A phenylalanine on a strand near the N-terminus marks this site on the DUF3850 domain-containing protein from Yersinia. The binding surface continues across aliphatic strand residues and a loop to the target's C-terminal tail.

Target sequence: MRGVPAFHSLKIIPEHFDAVFIGYKKAELRLNDRNFSVGDCLILNEWELNAGYSGRSIVVEVTHVTPCDFAIPNYVMLSFEGIDSIDCYRDGSDEGIPF

Starting minibinder, 94 residues: SMSPEDKDEYESLLNLHKKLIEALRELIRKFEENAGKYGKDQKQADELYQEAKELLKAIEKVNTNSMEDLKKIVLRYLAFYKKIRAFIAKLRAQ

Predicted structure:
């Protein structure tokens, strides 16, 4: 592993962003155009075609890179652990926990 | 000298830097608003609060002209935030 991991900035549509945010989505299928490696971080920036970037981002750490040439040439499945939303601490005060 | 990909990564790290400062300030505010309300977990809350304040100082002082330094401070934040999520999960399980 290199001394400092790469950070890869990627667009992700709102539905997929929400699924990563709540912990349901733990992988992304991507064209391997950026030497993705285990230990790298993905900056998933919420984006949609007409409105552009919402400003929400989530950072995840790549835990496995699976070549997917058997199904789609030059794609990889990036397995990741959700580290967390950078836009943390939304209005959750009505949950009764001191956060 | 920088590739378009490297410039994109650098700009994303600069944007994260701004967001991390805002996130830590909000976290610190939450700890302060709830001071004394953590019961048996108050000692852990105080330790995390102090760690959050030290991390904010470090993030505010990082050399933003160094992509490597930006990466290191983002990684420090992410490691710290794992502790915060574990603490919140512990509180919610009670």
């Amino acid at each position: 592993m290199r001394g400092v991991p790469a950070f890869h900035s990627l667009k992700i549509i709102p539905e997929h962003f929400d699924a990563v945010f709540i912990g349901y989505k733990k992988a992304e299928l991507r064209l391997n155009d950026r030497n993705f490696s285990v230990g790298d971080c993905l900056i998933l920036n919420e984006w949609e075609l007409n409105a552009g970037y919402s400003g929400r981002s989530i950072v995840v750490e790549v835990t496995h890179v699976t070549p997917c040439d058997f199904a789609i040439p030059n794609y990889v499945m990036l397995s990741f652990e959700g580290i967390d939303s950078i836009d943390c601490y939304r209005d959750g005060s009505d949950e009764g926990i001191p956060f | 000298s920088m590739s378009p990909e490297d410039k994109d990564e650098y700009e994303s790290l600069l944007n994260l830097h701004k967001k991390l400062i805002e996130a830590l300030r909000e976290l610190i505010r939450k700890f302060e608003e709830n001071a004394g309300k953590y019961g048996k977990d108050q000692k852990q809350a105080d330790e995390l609060y102090q760690e959050a304040k030290e991390l904010l100082k470090a993030i505010e002082k990082v050399n933003t002209n160094s992509m490597e330094d930006l990466k290191k401070i983002v990684l420090r934040y992410l490691a710290f935030y794992k502790k915060i999520r574990a603490f919140i999960a512990k509180l919610r399980a009670q």

At the start, binder helices 1 and 3 surrounded that phenylalanine, target F7, with E9, L13, K71, V74 and L75. Binder L16, L20, L78 and Y81 covered the middle of the site, while F31, N34, Y38 and I88 met the tail at target P98 and F99. All structures and binding effects described here were computed, and none has been tested by experiment.

## Mutant 1: K71L

K71L made predicted binding much weaker than that of the starting design. The lysine, on helix 3, had rested against target V4 and F7 and hydrogen-bonded to the backbone of P5. Leucine cannot make that bond, which may explain the loss, although the mutant could not be placed reliably on the target.

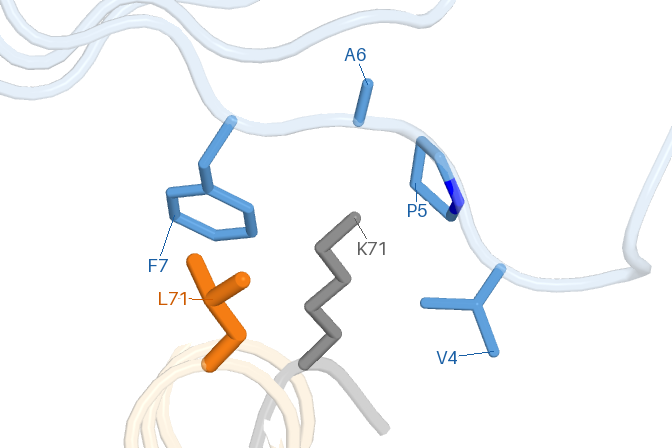
K71L beside target V4, P5 and F7, with the old side chain in gray, the new one in orange and target residues in blue. The close-ups each come from a single predicted structure, whose polar contacts are dashed; the text goes by what most predictions agree on, which may be fewer bonds.

## Mutant 2: S12H+Y81F

With S12H+Y81F, predicted binding was far weaker. Binder S12 on helix 1 had hydrogen-bonded to target S9, and Y81 on helix 3 had lain against target D84, C88 and Y89. The pair enlarged one side chain and removed a hydroxyl from the other, but no dependable pose emerged, and neither substitution can be blamed alone.

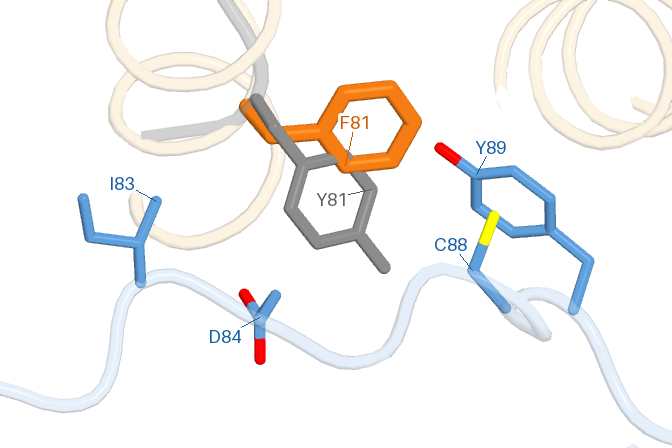
Y81F laid onto the earlier design's pose, near target D84, C88 and Y89.

## Mutant 3: Y81V

Y81V left predicted binding about the same. Valine kept no steady contact where tyrosine had touched target D84, C88 and Y89. New packing of binder Y77 against target I86 and binder L91 against target P98 may have compensated. The starting design remained the running best.

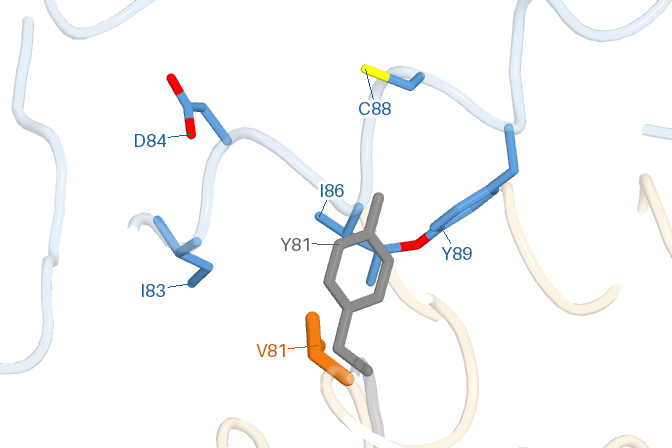
Y81V with target D84, I86, C88 and Y89.

## Mutant 4: L16W

Predicted binding was weaker with L16W. This helix 1 leucine had fitted against target I43, V59 and I86, an aliphatic patch well matched to its chemistry. Tryptophan is also hydrophobic but may be too bulky there; the mutant's pose was too uncertain to confirm this.

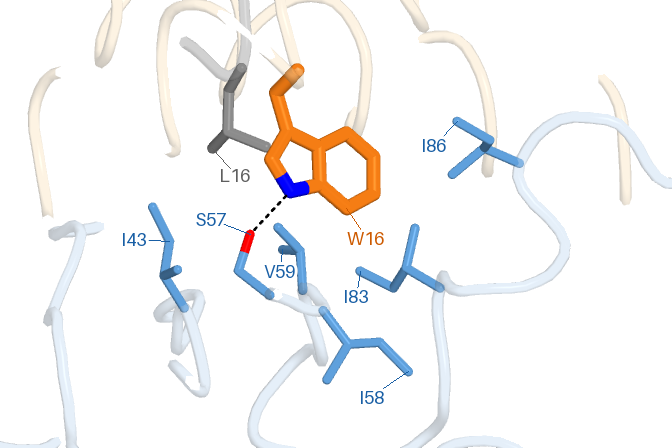
L16W among target I43, V59 and I86.

## Mutant 5: Y81M

Y81M made no appreciable difference to predicted binding. Methionine retained only target Y89 from the tyrosine's partners, while binder S12 and L13 gained packing against target I43. As with valine, the result suggested that the ring at position 81 was dispensable.

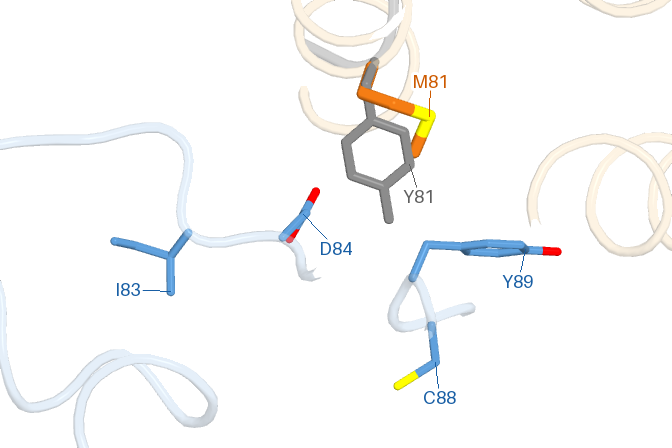
Y81M near target D84, C88 and Y89.

## Mutant 6: L20Y

L20Y gave much stronger predicted binding and became the running best. Leucine on helix 1 had touched target I86, whereas tyrosine lay against target D84 and hydrogen-bonded to it. A ring tipped with a hydroxyl can offer an aspartate both packing and a donor, which probably contributed to the gain.

The binder also shifted on the target. Its S12 reached target I43 and N45, its K19 traded earlier bonds to target G55 and S57 for one to the S57 backbone, and its E9 lost a bond to the backbone of target F7. Some of the benefit may have come from this new seating.

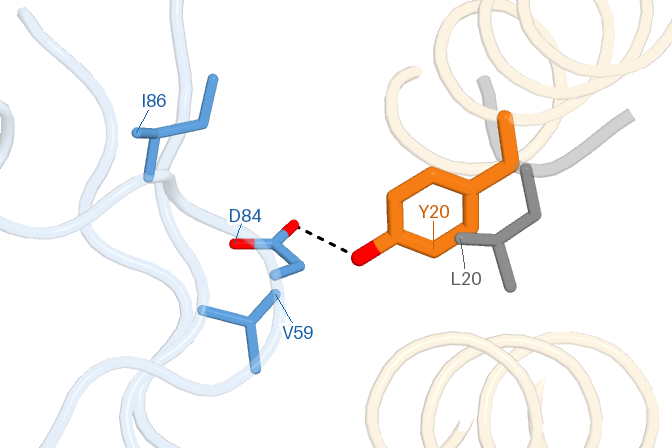
L20Y with target V59, D84 and I86.

## Mutant 7: L78Y

Added to the L20Y design, L78Y weakened predicted binding sharply. Leucine on helix 3 had contacted target I83 and D84, but tyrosine kept only I83. Target D84 also lost its salt bridge to binder K19 and both its hydrogen bond and packing with Y20. The larger ring apparently disrupted the arrangement around that aspartate.

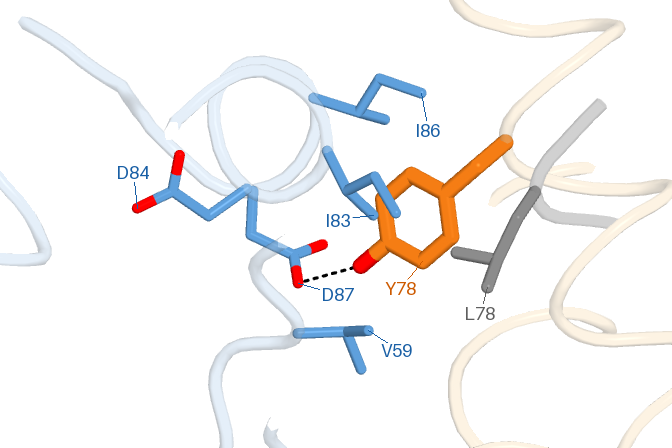
L78Y beside target V59, I83 and D84.

## Mutant 8: Y81A

Y81A strengthened predicted binding and was carried forward with L20Y. Tyrosine had lain against target I83 and D84, while alanine touched I86. Binder L27 also reached target I86, and binder R85 exchanged a backbone hydrogen bond at target G82 for bonds at I83 and S85. The small side chain may have let helix 3 settle better against this loop. Valine and methionine had been neutral here, but they were tried before L20Y shifted the pose.

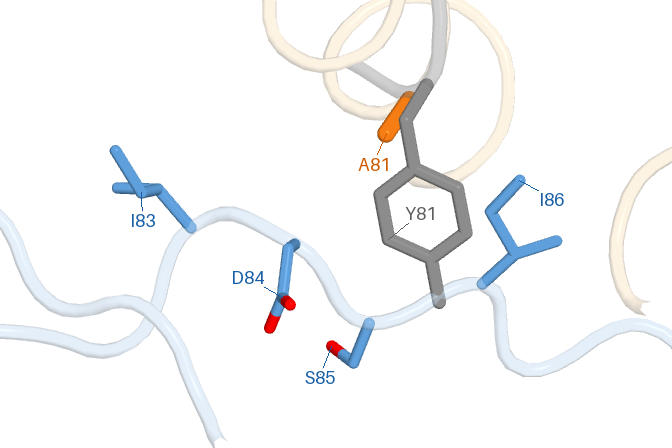
Y81A alongside target I83, D84, S85 and I86.

## Mutant 9: L16N+L78Y

The pair L16N+L78Y was predicted to bind much more weakly than the running best. Both binder leucines had touched target V59, with L16 also covering I43 and L78 covering I83 and D84. The mutant had no trustworthy pose. A polar asparagine would plausibly suit this aliphatic patch poorly, but L78Y had already been damaging alone, so the cost of L16N is unknown.

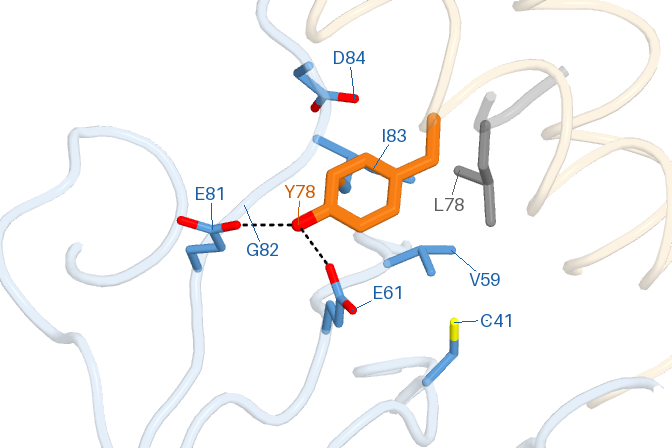
L78Y with target V59, G82, I83 and D84.

## Mutant 10: K19R+V74F

Much weaker predicted binding followed K19R+V74F. Arginine on helix 1 preserved the lysine's bond to the target S57 backbone and its salt bridge with D84. On helix 3, phenylalanine only grazed target F7, against which valine had packed, and binder N15 lost its bonds to target G55 and S57. Poor fit at position 74 is a plausible cause, though neither substitution was tried separately.

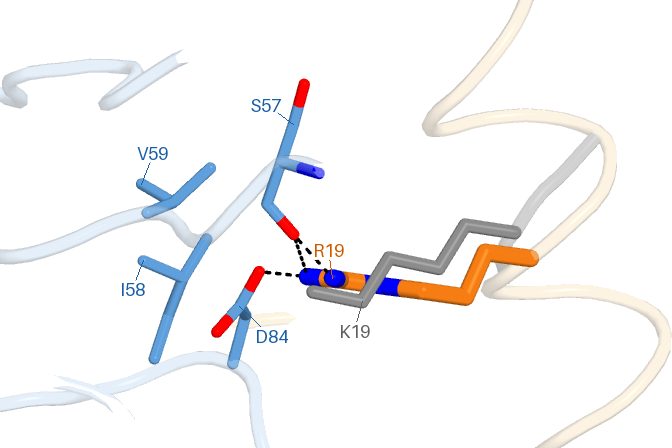
K19R near target S57, V59 and D84.

## Mutant 11: R92M

Predicted binding was essentially unchanged by R92M. Near the end of helix 3, arginine had formed a salt bridge with target D87 and a hydrogen bond to the backbone of Y89. Methionine replaced these with packing against target I97, apparently an even trade.

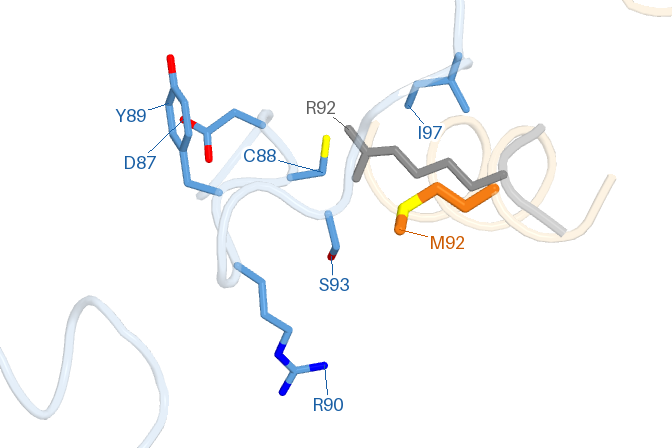
R92M with target D87, Y89 and I97.

## Mutant 12: R92L

R92L likewise held predicted binding level. Leucine gave up the same polar contacts for target I97, and binder Y38 gained a bond to the backbone of target P98. The positive charge at position 92 seemed unnecessary, but removing it brought no advantage, so R92 stayed.

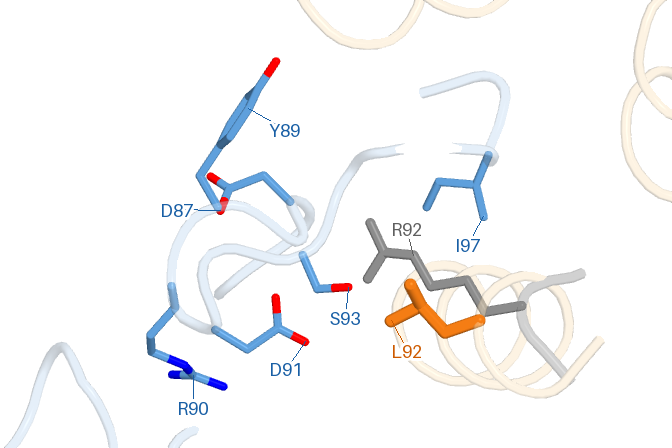
R92L beside target D87, Y89 and I97.

## Mutant 13: L91Y

L91Y was predicted to bind about as well as the running best. The contact made by this helix 3 position moved from target F99 to P98. Aromatic rings often pack well against proline, so one nonpolar contact may simply have replaced another.

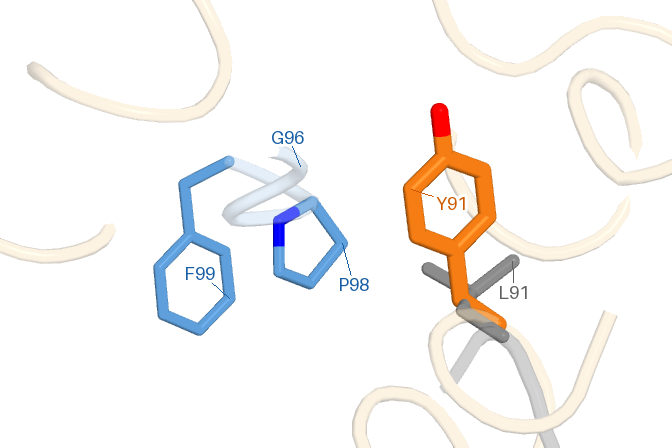
L91Y near target G96, P98 and F99.

## Mutant 14: N34E

N34E had little effect on predicted binding. Both side chains, at the end of helix 1, rested against target P98, and the added charge found no salt-bridge partner. A new bond from binder R92 to the backbone of target F99 brought no evident benefit.

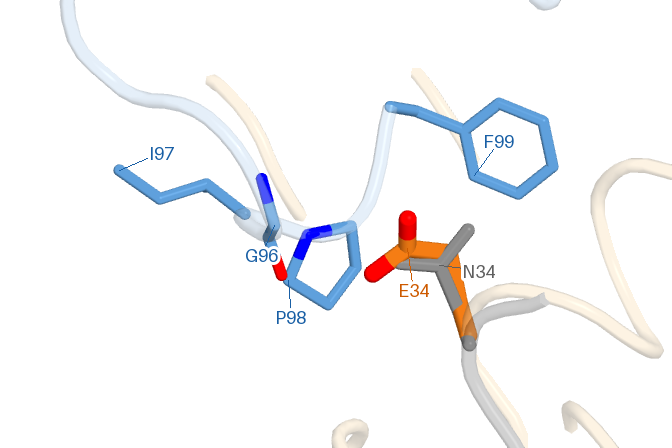
N34E with target I97, P98 and F99.

## Mutant 15: L27V+K30Y

With L27V+K30Y, both on helix 1, predicted binding again stayed about the same. The shorter valine kept target I86 but lost F99, while tyrosine maintained the lysine's packing against F99 and added a bond to its backbone. These effects may have cancelled, or both may have been small. Neither substitution was kept.

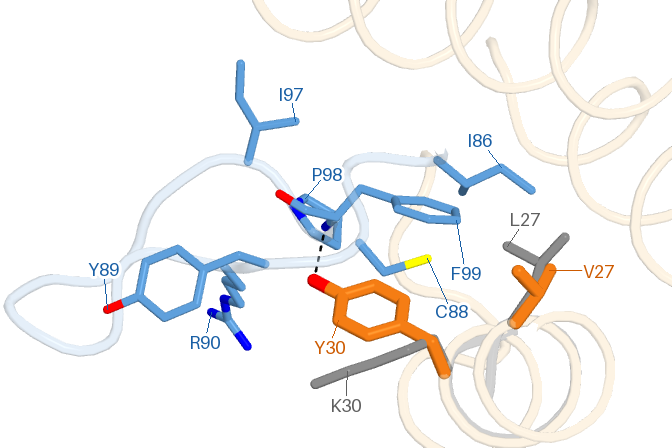
L27V+K30Y with target I86, P98 and F99.

## Mutant 16: Y20D

Y20D weakened predicted binding. It replaced the tyrosine's hydrogen bond and packing at target D84 with a negative charge close to that aspartate, and binder R85 lost contacts with target I83 and S85. Repulsion and the missing ring probably both mattered, consistent with the earlier advantage of tyrosine over leucine.

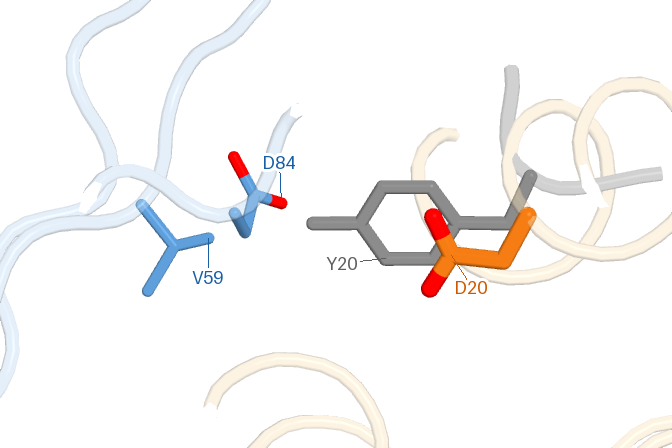
Y20D beside target V59 and D84.

## Mutant 17: E5R+L78G

Predicted binding was stronger with E5R+L78G, and both substitutions joined the running best. On helix 1, glutamate had formed a salt bridge with target R34. Arginine instead paired with target D33, bonded to its backbone and lay against R34 despite their like charges.

Glycine at position 78 gave up the leucine's contact with target V59 and only brushed I83 and D84. Elsewhere, binder K71 and K72 gained packing against target V4, while L27 and K30 lost contact with target I86 and F99, respectively. The new D33 interactions, reduced crowding near D84, or both could explain the gain. Glycine usually costs helix stability, so it should not be assumed to help alone.

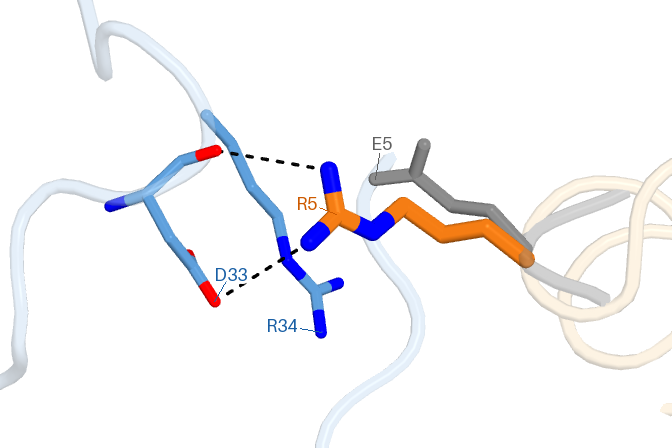
E5R with target D33 and R34.

## Mutant 18: L91I

L91I produced no clear change in predicted binding and was not retained. Leucine had touched target I97 and P98, whereas isoleucine touched P98 and F99, and binder K30 regained contact with F99. Packing along the tail again seemed interchangeable.

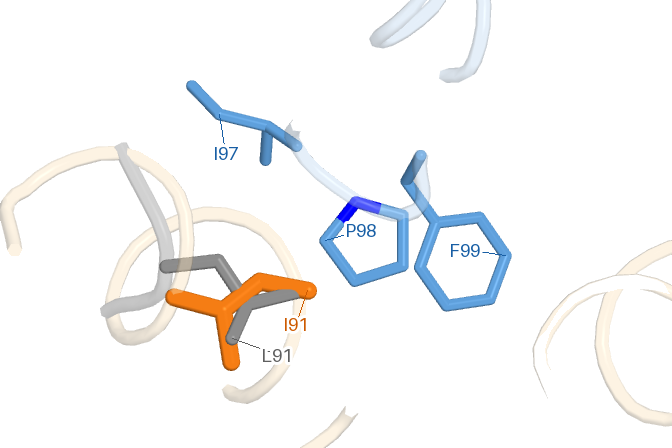
L91I near target I97, P98 and F99.

## The final design and what the target favors

The best design overall carried E5R+L20Y+L78G+Y81A. Its predicted binding was much stronger than that of the start, and its interface was modeled with confidence.

Final sequence: SMSPRDKDEYESLLNLHKKYIEALRELIRKFEENAGKYGKDQKQADELYQEAKELLKAIEKVNTNSMEDLKKIVLRYGAFAKKIRAFIAKLRAQ

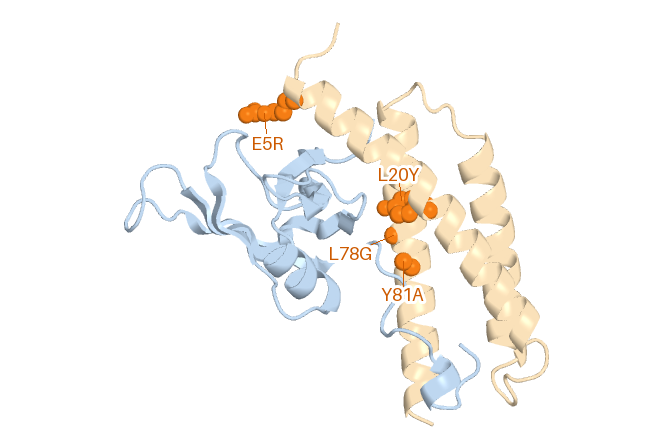
The final complex, with the target in pale blue, the binder in pale orange and side chains that differ from the start as orange spheres.

The predictions most clearly favored tyrosine at binder position 20, where it could both pack against target D84 and donate a hydrogen bond. Leucine and aspartate did worse. Nearby on helix 3, they favored alanine at 81 once Y20 was present and disfavored tyrosine at 78. Glycine at 78 and arginine at 5, facing target D33, were supported only as a pair.

Along the target's strands, the favored designs kept binder L13, K71, V74 and L75 around target F7, binder L16 against target I43 and V59, and a small polar S12 bonded to target S9 and N45. The predictions argued against leucine at 71 and tryptophan at 16, while S12H, L16N, K19R and V74F remain suspect only through their pairs.

At the target's tail, binder F31, Y38, F87 and I88 covered F99, and substitutions at positions 27, 30, 34, 91 and 92 made little difference. Overall, the predictions favored a binder that keeps its packing around target F7, offers target D84 an aromatic hydrogen-bond donor, and avoids both a negative charge and extra helix 3 bulk beside that aspartate.